Side-chain replacements in a nanobody against an OmpA-like domain

A largely helical site that mixes aliphatic side chains with lysines and a glutamate poses a chemical problem: a binder must bury the nonpolar surface without stranding the charges around it. The site here belongs to an OmpA-like domain-containing protein from unclassified Elusimicrobiota, and the binder is a nanobody. All structures and binding outcomes are computational estimates, and none has been measured.

Target sequence: MQKLIVLDDTHFEFDSATLTKEGAKIVIQNIQIPRETPEAKIRIAGYASASGTEEYNQKLSERRAKSVKEILIAGNIAPERLTTIGYGETRPVLFEPMPKHIDSKEARANMRVLFEIIVK

Starting nanobody: EVQLVESGGGVVQPGGSLRLSCAASGSISRPRAPAWYRQAPGKQRELVALILRGGSEVSADSVKGRFTISRVNAKDTVYLQMNSLRPEDTALYYCYMVFGEGDDYRPYWGQGTLVTVSS

Numbering is sequential along each chain, and residues belong to the nanobody unless marked as the target's. Each candidate is built on and compared with the baseline, the best design so far.

The first candidate is I28T+P34M+S56T. I28 and P34 in CDR1 have no steady target contact, while S56 in CDR2 rests against target K21. The predicted effect on binding is strongly positive, and this becomes the baseline. T56 only grazes target L19, A24 and I71, but L50 now reaches target A74 and V58 reaches target I28, while L52 leaves target A24. The nanobody may sit more snugly, though no single replacement can be credited.

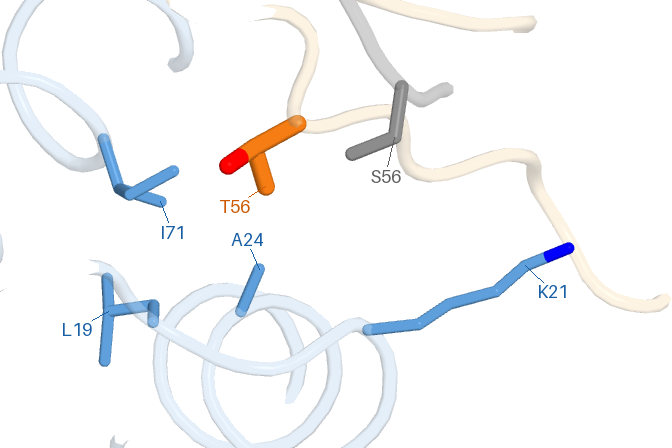
S56T beside target L19, K21, A24 and I71, with the old side chain gray, the new one orange and target residues blue. Here and below, any dashes link polar atoms that lie close in one sampled model; the text goes by what most predictions agree on, which may be fewer bonds.

T56L+V58Q+D103Y changes the lightly engaged T56, the V58 that covers target A24, K25 and I28, and CDR3's D103, which skims target K69. Predicted binding is sharply reduced. L56 meets target A24 and Q58 hydrogen-bonds to the target K21 backbone, but L52 loses target I71 and D61 loses its salt bridge to target K25. The longer side chains may displace their neighbors.

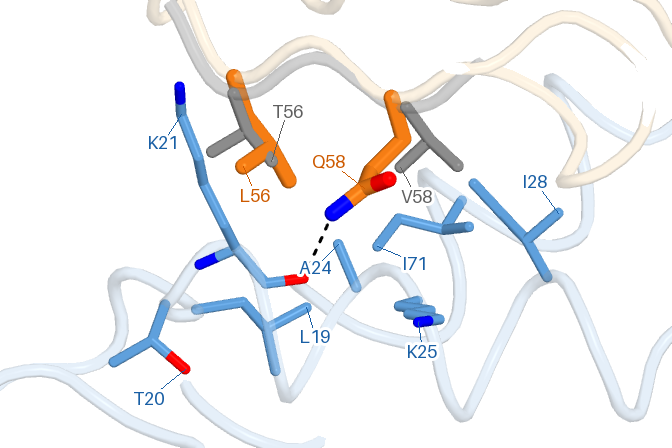
V58Q and T56L near target K21, A24, K25 and I28.

In A33Y+L50Q+Y105I, the original A33 touches target A74, and L50 touches target I28 and A74. Y105 in CDR3 lies across target K69, I73 and P79 and hydrogen-bonds to target E70. The prediction is that binding weakens greatly. No reliable bound arrangement emerges, so crowding at 33 and polarity at 50 are only plausible causes.

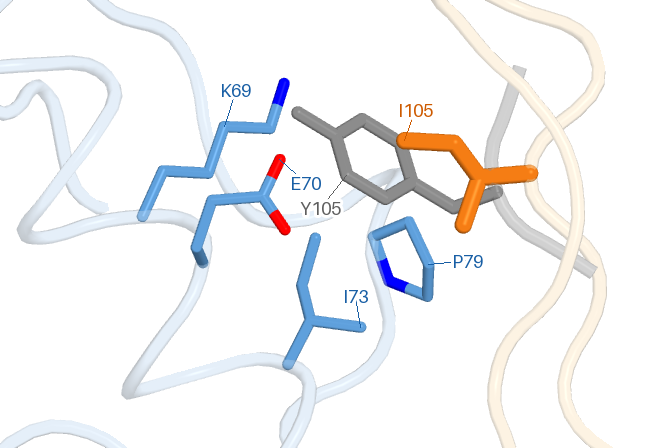
Y105I overlaid on the baseline pose, with target K69, E70, I73 and P79.

L52A+E57L alters two CDR2 residues: L52 contacts target I71, and E57 brushes target K21. Computed against the baseline, the outcome is negative. A52 hardly reaches target I71 and L57 remains peripheral, suggesting that lost nonpolar contact is the cost.

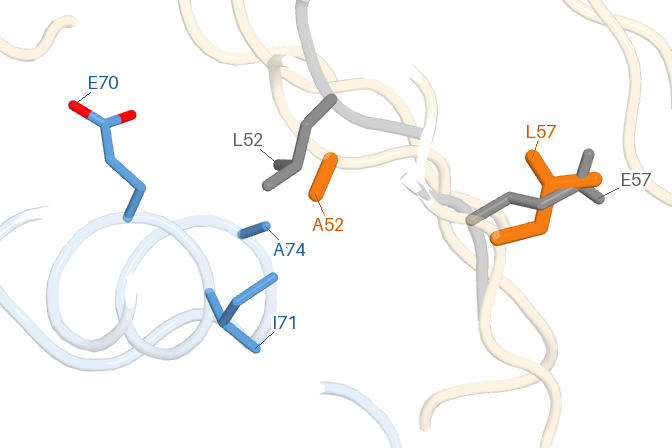
L52A and E57L, with target E70, I71 and A74.

A33P+T56S+Y105H replaces the alanine against target A74, the threonine near target L19, and the tyrosine spanning target K69 to P79. It is likely a major setback in the model. P33 and H105 both lie against target E70, with H105 keeping the hydrogen bond but not the wider coverage, and S56 returns to target K21. R53 takes over the salt bridge to target E70 from R32, and V58 and D61 release target K25, which suggests a less favorable seating.

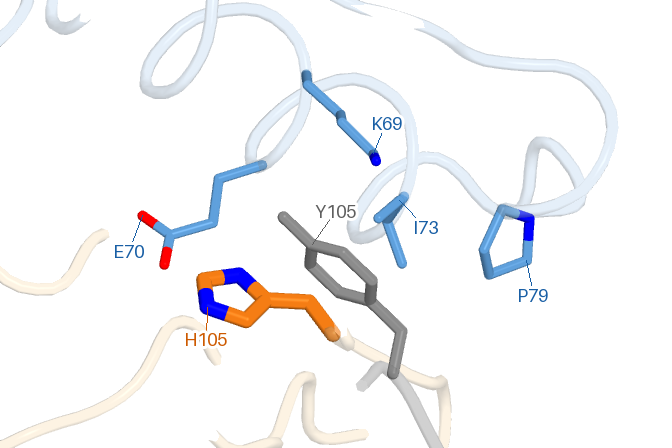
Y105H with target K69, E70, I73 and P79.

R32K+L52F+E57D changes CDR1's salt bridge to target E70, the leucine on target I71, and the glutamate near target K21. A large loss in affinity is expected. F52 contacts target I71 and A74, and D57 pairs with target K21, but K32 scarcely reaches target E70. Lysine may lack the reach of arginine's guanidinium, or the ring may fit poorly despite its added contact.

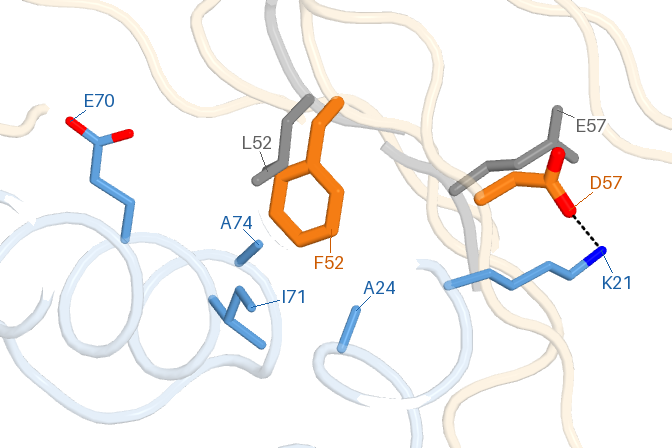
L52F and E57D with target K21, E70, I71 and A74.

L50V+Y96H+Y105H shrinks three contact residues. L50 covers target I28 and A74, Y105 spans target K69 to P79, and CDR3's Y96 hydrogen-bonds to the target I73 backbone while touching target A74 and N76. The predicted effect is negative. Both histidines make hydrogen bonds, H96 to the target A74 backbone and H105 to target E70, but V50 falls short of its partners and A33 leaves target A74. Thinner nonpolar coverage is a likely reason.

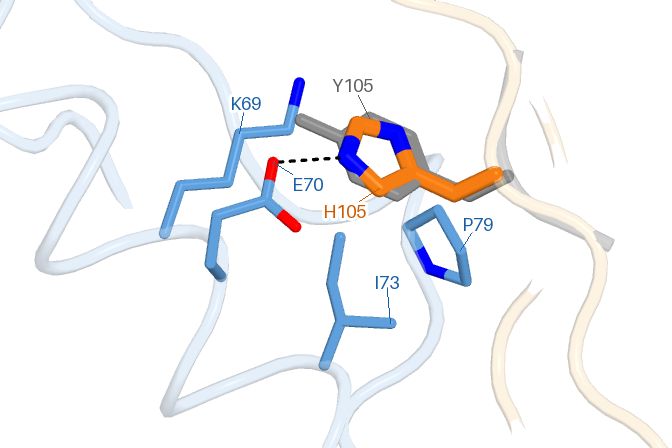
Y105H beside target K69, E70, I73 and P79.

A35N+T56S+Y96W involves CDR1's A35, in slight contact with target A74, along with T56 near target L19 and Y96 on the target I73 backbone. Modelled binding is reduced. N35 gains a hydrogen bond to the target A74 backbone, but framework Y37 loses its own, W96 lacks the tyrosine's bond, and S56 has no steady partner. L47 also leaves target I28, so the added bulk may shift the interface.

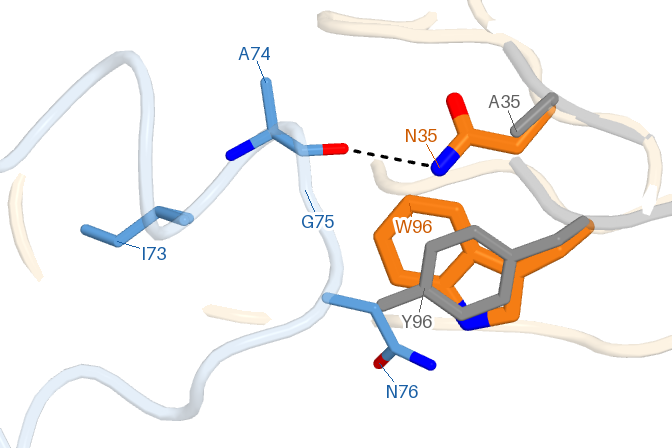
Y96W and A35N, with the old binder overlaid on the new pose, near target I73, A74, G75 and N76.

R32N+L50V+L52R replaces the arginine paired with target E70 and the leucines covering target I28, I71 and A74. The best estimate is much weaker binding. The model cannot place the nanobody with confidence; removing a salt bridge while pushing a charge toward nonpolar surface could explain this.

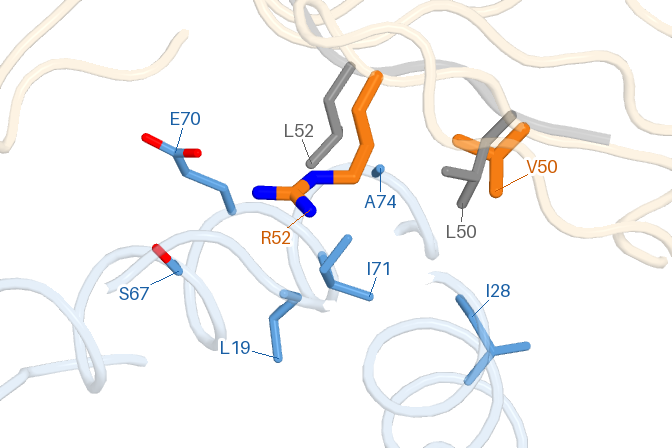
L52R and L50V near target I28, E70, I71 and A74.

P31V+D104I changes a CDR1 and a CDR3 residue, neither in steady contact with the target. The computed outcome is positive, and both replacements enter the baseline. The new residues also stay clear of the target. L50 moves from target A74 to target I71, and R32 and Y105 lie against target E70, although the R32 and D61 salt bridges lapse. These contacts do not clearly explain the gain, which may come from loop shape.

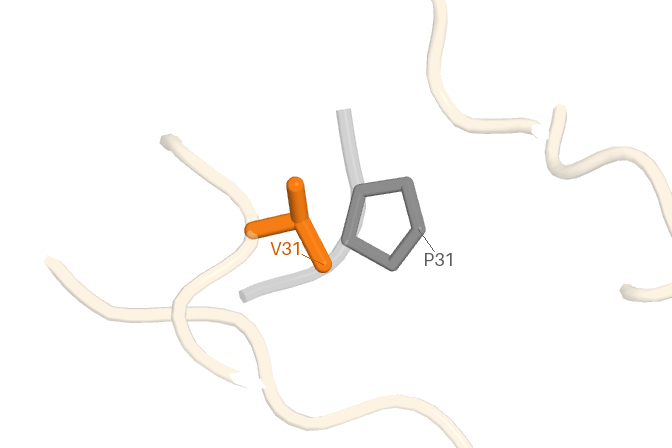
P31V, with no target residue close enough to draw.

Y96L+D103T+Y105T removes the hydrogen bonds to target I73 and E70, together with a salt bridge that D103 now makes to target K66. It is likely a wash by prediction, and the baseline stays. L96 keeps target A74 and T105 keeps target I73, while Y37, L52 and T56 pick up target N76, L19 and K21, respectively. These gains may compensate, so neither tyrosine appears indispensable.

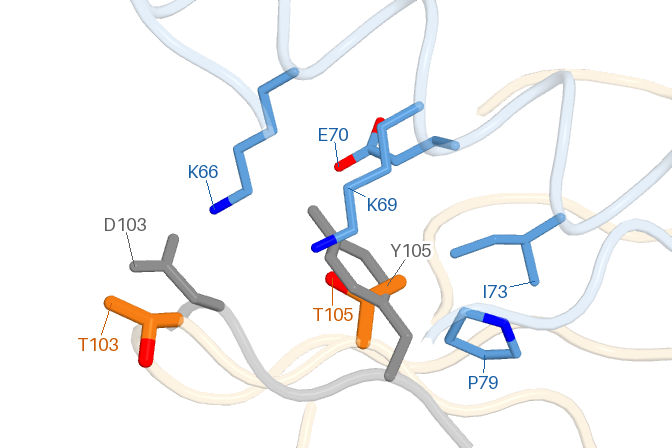
Y105T and D103T with target K66, K69, E70, I73 and P79.

A35Y+Y105H replaces the alanine bordering target A74 and the tyrosine over target K69, E70, I73 and P79. Affinity is expected to fall far below the baseline. No dependable complex is obtained. A ring may not fit at 35, although H105 also appears only in poorer candidates.

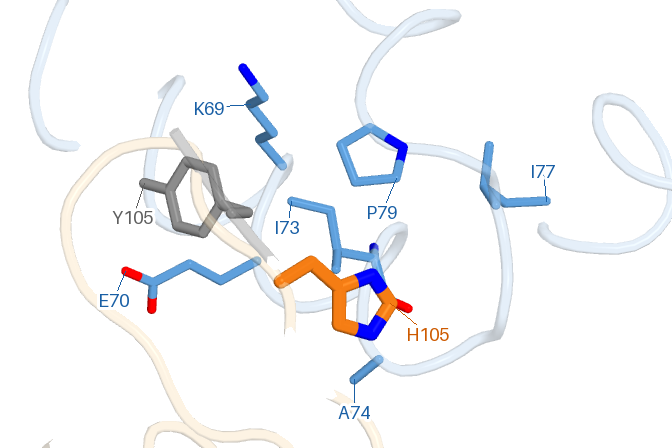
Y105H near target K69, E70, I73 and P79.

S29G+R30I alters two CDR1 residues without steady target partners. The predicted effect is neutral, and the pair is not kept. Neither new residue engages the target, consistent with a tolerant stretch of loop.

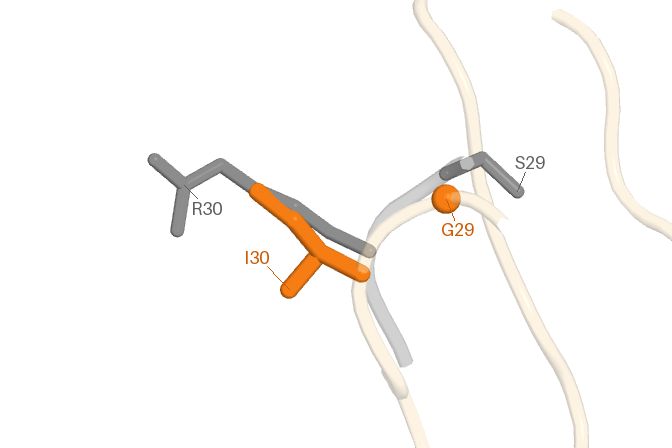
S29G and R30I, with no target residue close enough to draw.

L50N+Y96E+V98R changes L50 on target I28 and I71, Y96 on target I73 and A74, and CDR3's V98 on target I73. Predicted binding is greatly reduced. The bound position is uncertain, but burying polar and charged groups against aliphatic surface probably costs hydration that nothing repays.

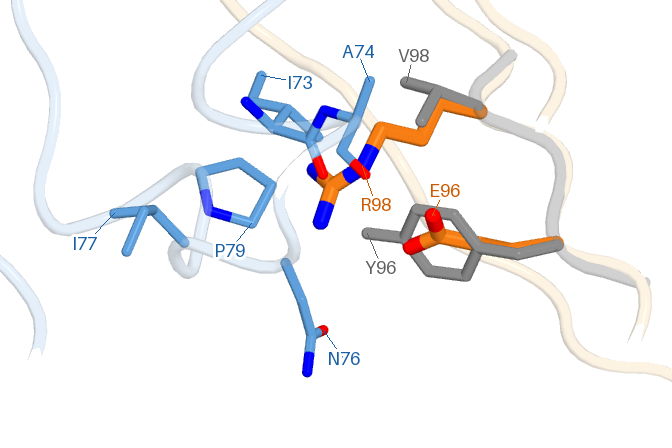
V98R and Y96E overlaid on the baseline pose, near target I73, A74, N76 and P79.

R30I+G54A+G100A changes one residue in each CDR, none in steady target contact. The estimate is that binding strengthens, and all three are carried forward. A54 touches target T18 and R32 regains its salt bridge to target E70, while I30 and A100 make no lasting contact. The added methyl contact or stiffer loops may help, but no replacement is isolated.

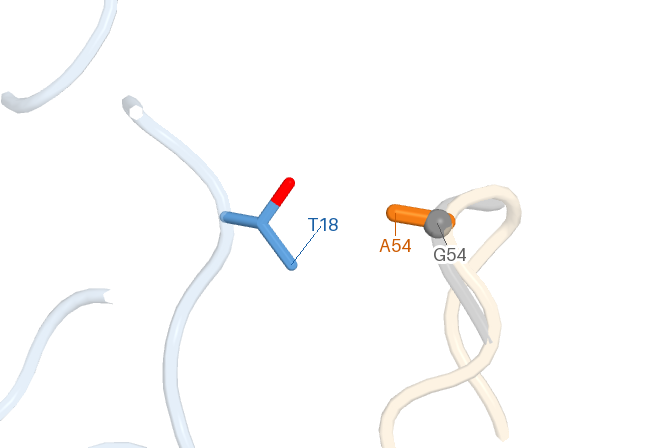
G54A beside target T18.

L50Y+Y96G+D103L replaces the leucine on target I28 and I71, the tyrosine on target I73 and A74, and the aspartate paired with target K66. The computed outcome is strongly negative. No trustworthy placement is found; crowding at 50, a cavity at 96 and the lost charge pair could all contribute.

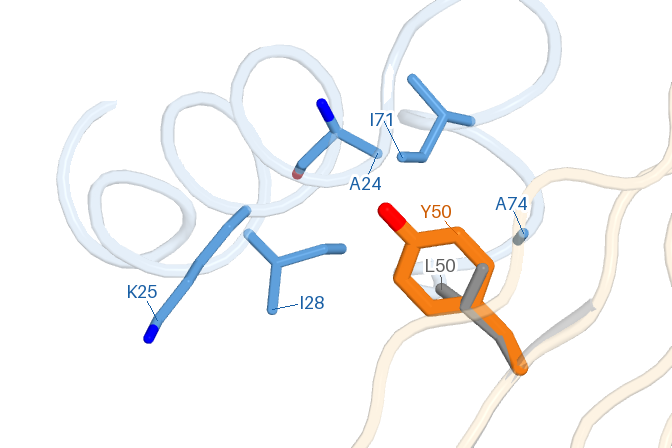
L50Y overlaid on the baseline pose, near target A24, K25, I28, I71 and A74.

The best design overall carries I28T+R30I+P31V+P34M+G54A+S56T+G100A+D104I. It is predicted to bind far better than the starting nanobody, with a confidently modelled interface in which T56 hydrogen-bonds to the target L19 backbone.

Final nanobody: EVQLVESGGGVVQPGGSLRLSCAASGSTSIVRAMAWYRQAPGKQRELVALILRAGTEVSADSVKGRFTISRVNAKDTVYLQMNSLRPEDTALYYCYMVFAEGDIYRPYWGQGTLVTVSS

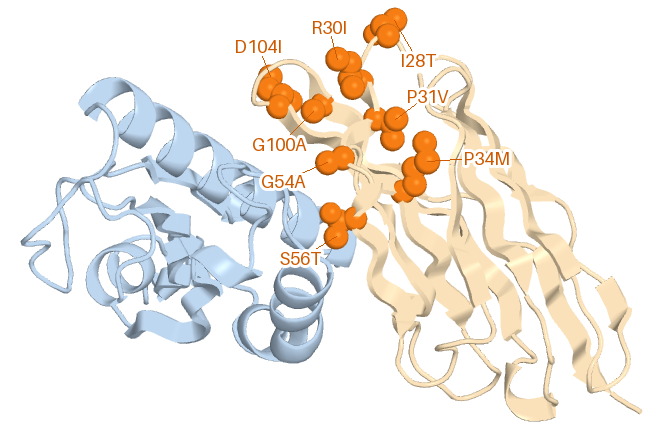
The final complex, with the target pale blue, the binder pale orange and side chains that differ from the start as orange spheres.

The predictions favor medium-sized aliphatic side chains over the target's nonpolar patch: L47, L50, L52 and V58 against target A24, I28 and I71, and V98 against target I73. Every candidate altering L50 or L52 fares worse, though always with other replacements present. Around the patch, the favored design pairs R32 with target E70 and D103 with target K66, while Y37, T56 and Y96 hydrogen-bond to the target backbone. Y105 supplies both a broad face and a bond to target E70, although one combination replaces Y96, D103 and Y105 without predicted loss.

The predictions argue against polar or charged groups on the patch, larger side chains at 33 and 35, and histidine at 105. The gains come from candidates that keep the central contact residues and adjust loop positions at or beyond the edge of the interface.